User: The target is an RNA-directed DNA polymerase (reverse transcriptase) from Enterobacterales.

Target sequence: MNFLPAISARAAKAIRQTVRGWDLSHKTPLSLEVMARWLNPMLRGWIKYYGRFYRSAMGCIASHIDLHLAKWVARKYKRVHGSLAQAYEWLRRIQSAKPGLFAHWEICTRRERSTTRAG

Starting antibody Fv, numbered sequentially along each chain: VH: QVQLVQSGAEVKKPGSSVKVSCKASGYTSDFYGISWVRQAPGQGLEYLGIIYDSLGYKNYNEKFKGRVTITADKSTSTAYMELSSLRSEDTAVYYCAREPDILTGDDGDFAVWGQGTMVTVSS VL: DVVMTQSPLSLPVTLGQPASISCRSSQSLLDIDGNNYLYWFQQRPGQSPRRLIYKGSNRDSGVPDRFSGSGSGTDFTLKISRVEAEDVGVYYCMQYLKSTATFGQGTKLEIK

Computed backbone of the complex, before any changes:
Amino acid sequence: MNFLPAISARAAKAIRQTVRGWDLSHKTPLSLEVMARWLNPMLRGWIKYYGRFYRSAMGCIASHIDLHLAKWVARKYKRVHGSLAQAYEWLRRIQSAKPGLFAHWEICTRRERSTTRAG
Amino acid sequence: QVQLVQSGAEVKKPGSSVKVSCKASGYTSDFYGISWVRQAPGQGLEYLGIIYDSLGYKNYNEKFKGRVTITADKSTSTAYMELSSLRSEDTAVYYCAREPDILTGDDGDFAVWGQGTMVTVSS
Amino acid sequence: DVVMTQSPLSLPVTLGQPASISCRSSQSLLDIDGNNYLYWFQQRPGQSPRRLIYKGSNRDSGVPDRFSGSGSGTDFTLKISRVEAEDVGVYYCMQYLKSTATFGQGTKLEIK
């Protein structure tokens, strides 16, 4: 029984298919700001619908989106020879400076994890 | 609009080092890059390397790796190129040039150049 | 490294006549994003290089429409439909598909 810790398998698959359908690796003419404006309405909708009841599912969704963003960074800036790991590092630095750029970044920040700090 | 202003001309002896500065203004974010290119008298253009300081990224033309160091100071919006173990063939005008800001995503590849810094290496 | 070869290296032209400069790369500059990473620069005597054309055929703002870039893959051309006195200088092509930019040798345009 996995109804509480994750969204349904069907809903998760639909989200993954939607993210793949964005085809971010062929959107390299877009700026990061334009891409955020394009994606944020959908991201906010997912956060509103799933975030209240499926907090762990929001983490999985955010990680999947960031994977595709990292692939986009690596492709757009390939002349600087970024590995996927370096592309993630670039995103982390941008997120740190601009946590509100993508809607999912503020919801899945260190602030949420700080409330779970183990004594 | 983006402007790049470089430090003044330098005369150096062989074996010494030179550090050229490039002050950037007109960028709307800190996520821009600066590239460096040189031109020996009467010769063509030669790429040296790039820095994206806020992204923790540098890359050098392999020909100059080990002698070129590119750095930046965010507080002054200034990039630096240092060339060590100078030889007479390093006599050139050194340019900095604009690289795109990754947040705003412009077509800024080499769109703006500094005025150039003449470095003369002579005995 | 990607080798960029310009032709001709010296180009004397009569005022008002067309001029054409060829640039060939040792590798295709067409990326999977559909862009050719080929750039053209003008360097007037005593000045910094000025970008004229970016990504194959896109003219920079402030560049006169008598300048045009064309070509794809390995073969590119810069055309000036009617040469003016202010066009004197050296023209460079550059590839920036790879991490190390490489430039052509330059074409010196002179008025006859």
């Amino acid at each position: 029984m996995n109804f509480l810790p994750a969204i349904s398998a069907r809903a998760a698959k639909a989200i993954r298919q939607t993210v793949r359908g964005w085809d971010l690796s062929h959107k390299t003419p877009l700026s990061l700001e334009v891409m955020a404006r394009w994606l944020n309405p959908m991201l906010r909708g997912w956060i509103k619908y799933y975030g209240r009841f499926y907090r762990s599912a929001m983490g999985c969704i955010a990680s999947h989106i960031d994977l595709h963003l990292a692939k986009w960074v690596a492709r757009k800036y390939k002349r600087v020879h970024g590995s996927l790991a370096q592309a993630y590092e670039w995103l982390r630095r941008i997120q740190s400076a601009k946590p509100g750029l993508f809607a999912h970044w503020e919801i899945c920040t260190r602030r949420e994890r700080s409330t779970t700090r183990a004594g | 609009q983006v402007q790049l202003v470089q430090s003044g001309a330098e005369v150096k002896k062989p074996g010494s080092s030179v550090k050229v500065s490039c002050k950037a203004s007109g960028y709307t974010s800190d996520f821009y890059g600066i590239s460096w290119v040189r031109q020996a008298p009467g010769q063509g253009l030669e790429y040296l390397g790039i820095i994206y300081d806020s992204l923790g990224y540098k890359n050098y033309n392999e020909k100059f790796k080990g002698r070129v160091t590119i750095t930046a100071d965010k507080s002054t919006s200034t990039a630096y190129m240092e060339l060590s173990s100078l030889r007479s063939e390093d006599t050139a005008v050194y340019y900095c040039a604009r690289e795109p800001d990754i947040l705003t995503g412009d077509d800024g590849d080499f769109a703006v150049w500094g005025q150039g810094t003449m470095v003369t290496v002579s005995s | 490294d990607v080798v960029m070869t310009q032709s001709p290296l010296s180009l004397p032209v009569t005022l008002g006549q067309p001029a054409s400069i060829s640039c060939r790369s040792s590798q295709s500059l067409l990326d999977i994003d559909g862009n050719n990473y080929l750039y053209w620069f003008q360097q007037r005597p005593g000045q910094s290089p000025r970008r004229l054309i970016y990504k194959g055929s896109n003219r920079d703002s402030g560049v006169p429409d008598r300048f045009s870039g064309s070509g794809s893959g390995t073969d590119f051309t810069l055309k000036i439909s009617r040469v003016e006195a202010e066009d004197v200088g050296v023209y460079y092509c550059m590839q920036y598909l790879k991490s190390t930019a490489t430039f052509g040798q330059g074409t010196k345009l002179e008025i006859k």

Reply: All structures and binding outcomes here are computational estimates, and none has been measured.

User: Would VH F110M/VL I32S disrupt binding to the target?

Reply: No, it enhances predicted binding and becomes the baseline. VL Ile32 in CDR-L1 rests against target Arg75, whereas serine hydrogen-bonds to target Lys78. A small polar residue may suit this basic patch. VH position 110 has no consistent contact before or after, but the mutations come together, so neither earns sole credit.

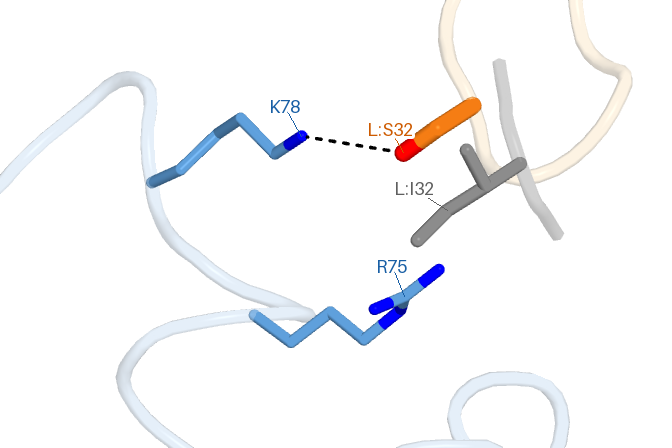
VL I32S beside target Arg75 and Lys78, with the old side chain gray, the new one orange and target residues blue. Dashes in these pictures mark polar contacts in a single prediction; the description keeps to bonds found in a majority of the models.

User: Tell me plainly whether VH S54F/T104S helps or harms binding.

Reply: It greatly harms predicted binding. In the baseline, VH Ser54 makes a backbone hydrogen bond with target Arg93, and VH Thr104 grazes target Ser31 and Glu33. The candidate cannot be placed reliably on the target, so the responsible mutation is unclear.

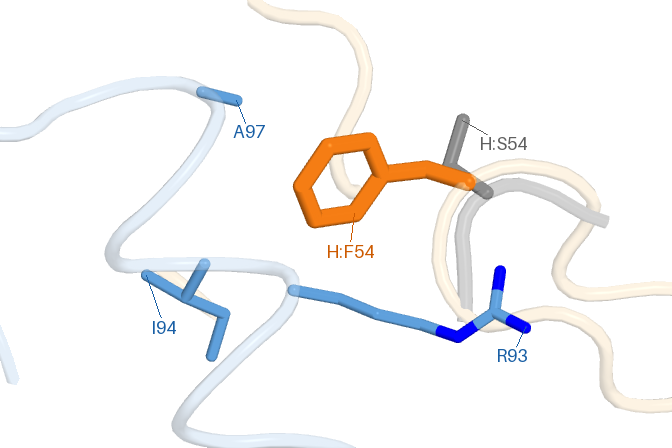
VH S54F with target Arg93, Ile94 and Ala97.

User: Is VH L55S/L103P predicted to improve on the baseline?

Reply: No, it is a large predicted step backward, with no dependable bound arrangement. VH Leu55 normally lies against target Trp90 and Ile94. VH Leu103 contacts target Leu32, Glu33, Lys98 and Leu101, pairing backbones with the first two. Serine offers little hydrophobic surface and proline lacks a backbone NH, so both could contribute.

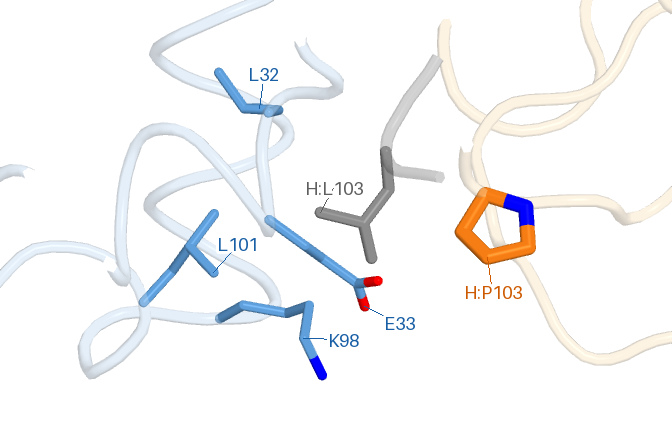
VH L103P, overlaid on the baseline pose, with target Leu32, Glu33, Lys98 and Leu101.

User: Could VH Y57Q weaken the interaction?

Reply: Yes, it is expected to weaken it severely. VH Tyr57 in CDR-H2 hydrogen-bonds to the backbone of target Val80 and nestles against target Val80, His81 and Trp90. This mutation alone leaves no convincing complex. Glutamine can also form hydrogen bonds, which suggests that the ring's shape and reach matter.

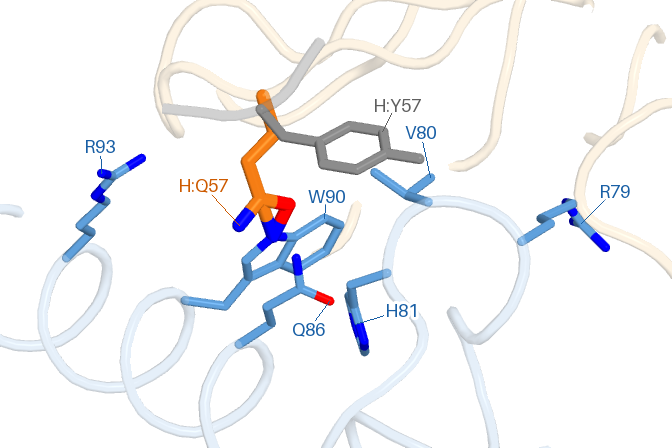
VH Y57Q with target Arg79, Val80, His81, Gln86, Trp90 and Arg93.

User: Good or bad for binding: VH G33A/P100D?

Reply: Very bad, by prediction. VH Gly33 has no regular target partner, and VH Pro100 only brushes target Arg79, yet the candidate finds no trustworthy placement. The contacts do not explain this, though altered loop shape might.

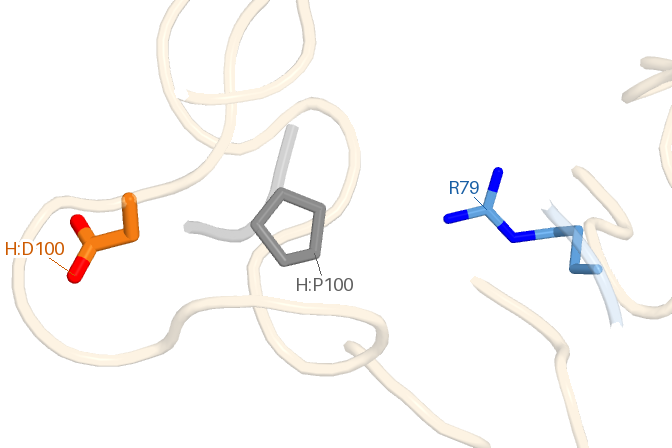
VH P100D, overlaid on the baseline pose, with target Arg79.

User: Is VH G56W/L103W deleterious to binding?

Reply: Yes, it is computed to be highly deleterious, leaving the binding mode uncertain. VH Gly56 sits at the edge of target Arg93, while VH Leu103 fits among target Leu32, Glu33, Lys98 and Leu101. Tryptophan may be too bulky at either position.

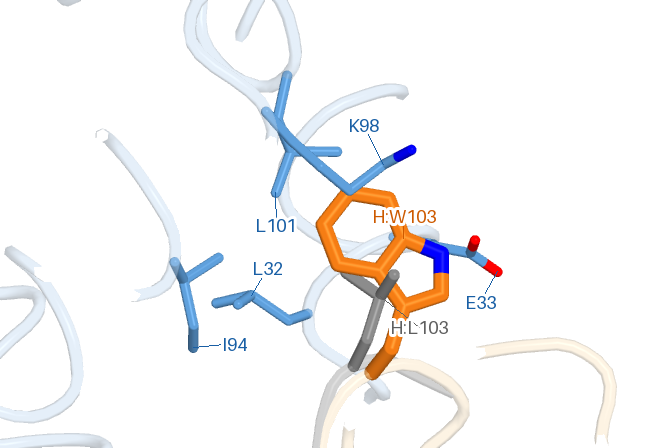
VH L103W, overlaid on the baseline pose, with target Leu32, Glu33, Ile94, Lys98 and Leu101.

User: Would VH S54Y/VL K98R disrupt binding?

Reply: Yes, predicted binding suffers. VH Tyr54 leans on target Ala97 but loses serine's backbone hydrogen bond with target Arg93. VL Lys98 scarcely reaches target Arg79, and its arginine replacement sits near the positive charge of target Lys78. The lost bond, repulsion or both could be responsible.

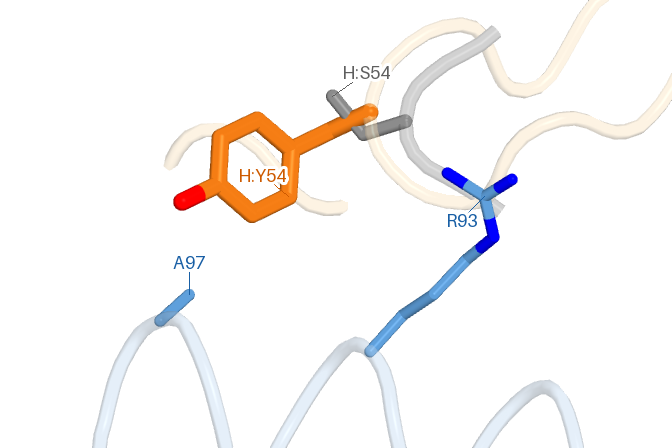
VH S54Y with target Arg93 and Ala97.

User: Tell me plainly whether VL D33E helps or harms.

Reply: Neither, really: predicted binding is similar, so the baseline stays. VL Asp33 lightly touches target Thr28, while the longer glutamate lies along target Arg75 and forms a salt bridge with it. The cost of desolvating and ordering these side chains may offset their attraction.

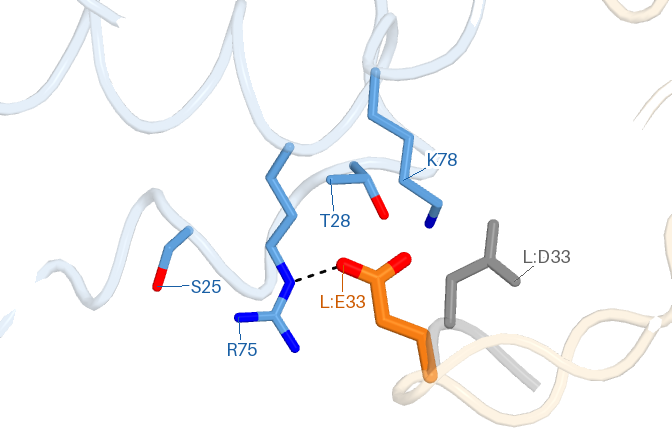
VL D33E with target Ser25, Thr28, Arg75 and Lys78.

User: Is VH L55V/L103I an improvement on the baseline?

Reply: No, it is modelled as a step backward. VH Val55 keeps target Trp90 but loses target Ile94. VH Ile103 retains the backbone bonds and contact with target Lys98, but trades packing against target Leu32, Glu33 and Leu101 for Ile94. Both replacements are hydrophobic, so leucine's length or branching probably matters at one or both sites.

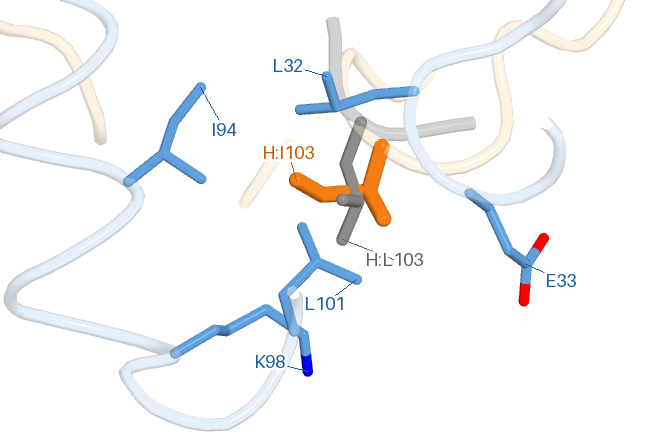
VH L103I with target Leu32, Glu33, Ile94, Lys98 and Leu101.

User: Could VH L55D/VL Y96E weaken the interaction?

Reply: Yes, a sharp weakening is predicted, with no well-defined complex. Aspartate puts a charge where VH Leu55 meets the hydrophobic target Trp90 and Ile94. Glutamate replaces VL Tyr96, which both lies against and hydrogen-bonds to target Arg79. Either change could be costly.

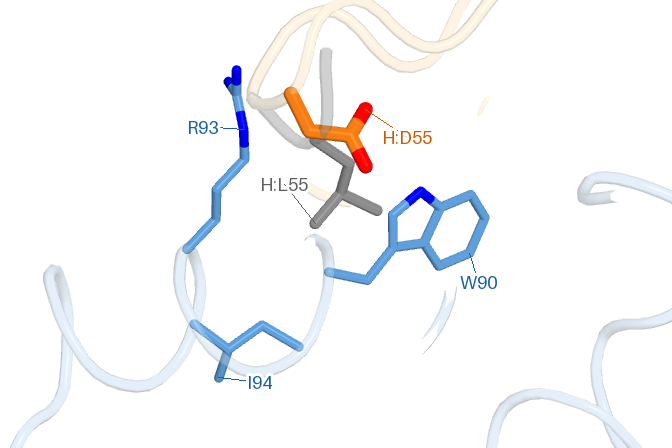
VH L55D, overlaid on the baseline pose, with target Trp90, Arg93 and Ile94.

User: Good or bad for binding: VH L103V/VL Y96E?

Reply: Bad: predicted binding is far worse, and the placement is unreliable. Valine may be too short for VH Leu103's contacts, including target Leu101. Both candidates carrying VL Y96E fare poorly, hinting that an opposite charge cannot replace tyrosine beside target Arg79, although neither isolates that mutation.

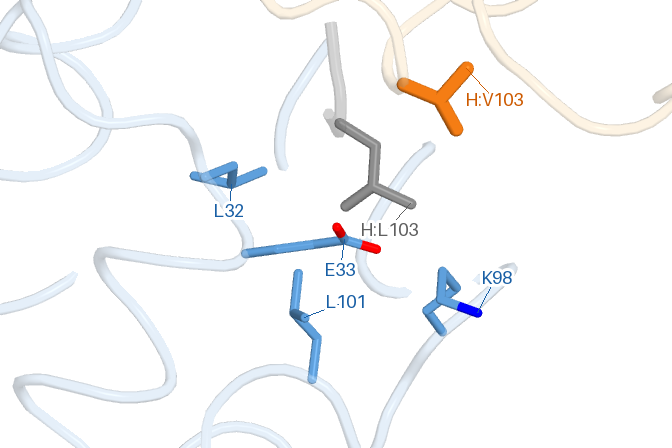
VH L103V, overlaid on the baseline pose, with target Leu32, Glu33, Lys98 and Leu101.

User: Is VL T100P deleterious to binding?

Reply: No, it is predicted to be advantageous and joins the baseline. Neither residue at this CDR-L3 position consistently touches the target. Elsewhere, VH Ile102 gains a backbone-to-backbone hydrogen bond with target Leu32 and packing against target Trp72 and Val73. Meanwhile, VH Phe31 loses its packing with target Ala97, as does VL Tyr96 with target Arg79. Proline may act indirectly, restricting its loop and shifting how the Fv sits.

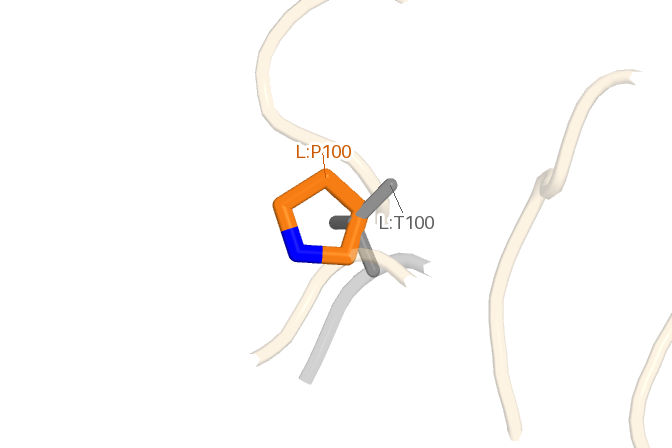
VL T100P, with no target residue close enough to draw.

User: Would VH D109P/VL L97W disrupt binding?

Reply: No, it enhances computed binding, and both mutations are carried forward. VH Asp109's salt bridge with target Arg79 disappears, and proline makes no lasting contact. Where VL Leu97 only skims that arginine, tryptophan packs against it and adds a backbone hydrogen bond. VL Tyr96 also regains its packing there. Aromatic rings suit arginine's flat charged group and may outweigh the lost bridge, though the two mutations' contributions cannot be separated.

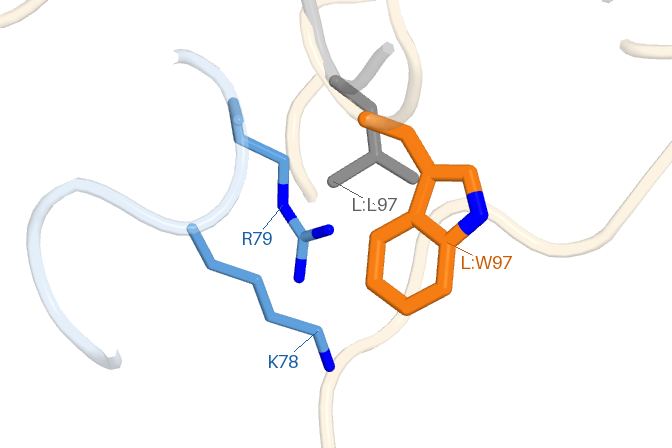
VL L97W with target Lys78 and Arg79.

User: Tell me plainly whether VH L55Q/D101F helps or harms.

Reply: It harms predicted binding severely, and no clear bound structure emerges. Glutamine brings a polar group to VH Leu55's place beside target Trp90 and Ile94. VH Asp101 hardly contacts target Tyr77, but phenylalanine there could disturb CDR-H3.

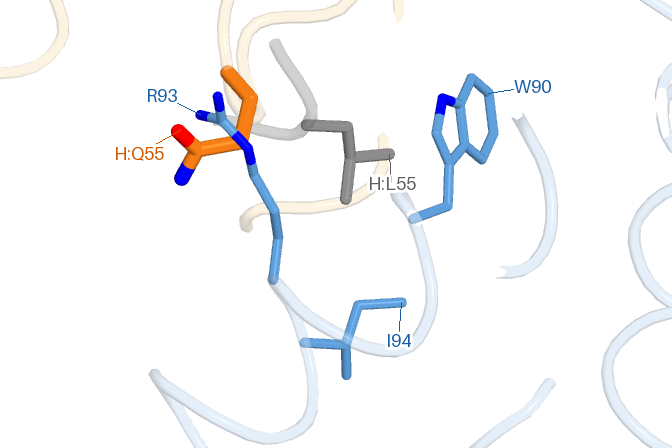
VH L55Q, overlaid on the baseline pose, with target Trp90, Arg93 and Ile94.

User: Which design is best overall?

Reply: The one carrying VH F110M/D109P and VL I32S/L97W/T100P. Its predicted binding is far better than the starting design's, with moderate confidence in the modelled interface.

Its sequence: VH: QVQLVQSGAEVKKPGSSVKVSCKASGYTSDFYGISWVRQAPGQGLEYLGIIYDSLGYKNYNEKFKGRVTITADKSTSTAYMELSSLRSEDTAVYYCAREPDILTGDDGPMAVWGQGTMVTVSS VL: DVVMTQSPLSLPVTLGQPASISCRSSQSLLDSDGNNYLYWFQQRPGQSPRRLIYKGSNRDSGVPDRFSGSGSGTDFTLKISRVEAEDVGVYYCMQYWKSPATFGQGTKLEIK

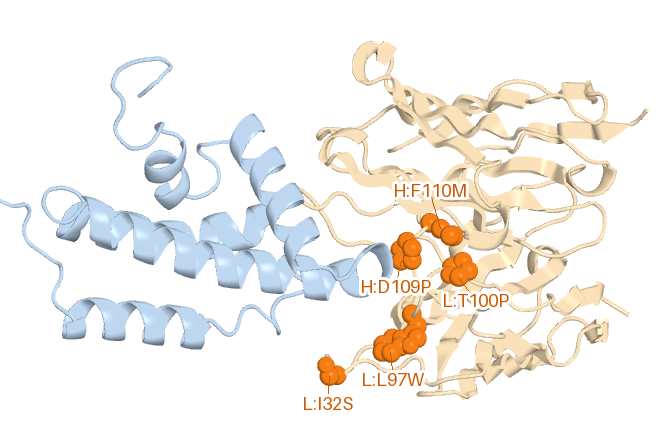
The final complex, with the target pale blue, the binder pale orange and side chains that differ from the start as orange spheres.

User: What does this target want from a binder?

Reply: The predictions favor closely fitted hydrophobic side chains around target Val80, Trp90 and Ile94, supplied by VH Phe31, Tyr52, Leu55, Tyr57 and Ile102. The evidence is most direct for VH Tyr57. VH Ile102 and Leu103 also pair backbones with target Leu32 and Glu33.

At the basic patch, they favor aromatic VL Tyr37, Tyr96 and Trp97 around target Arg79, with acidic VL Asp31 bridging target Lys78 and Arg79. Small, polar VL Ser32 hydrogen-bonds to target Arg75 in the final model, and VL Pro100 appears to help indirectly.

They argue against glutamine at VH position 57. With the caution that these mutations come in pairs, they also disfavor replacing VH Leu55 or Leu103, putting aromatics at VH position 54, or exchanging VL Tyr96 for glutamate. An extra salt bridge alone need not improve predicted binding.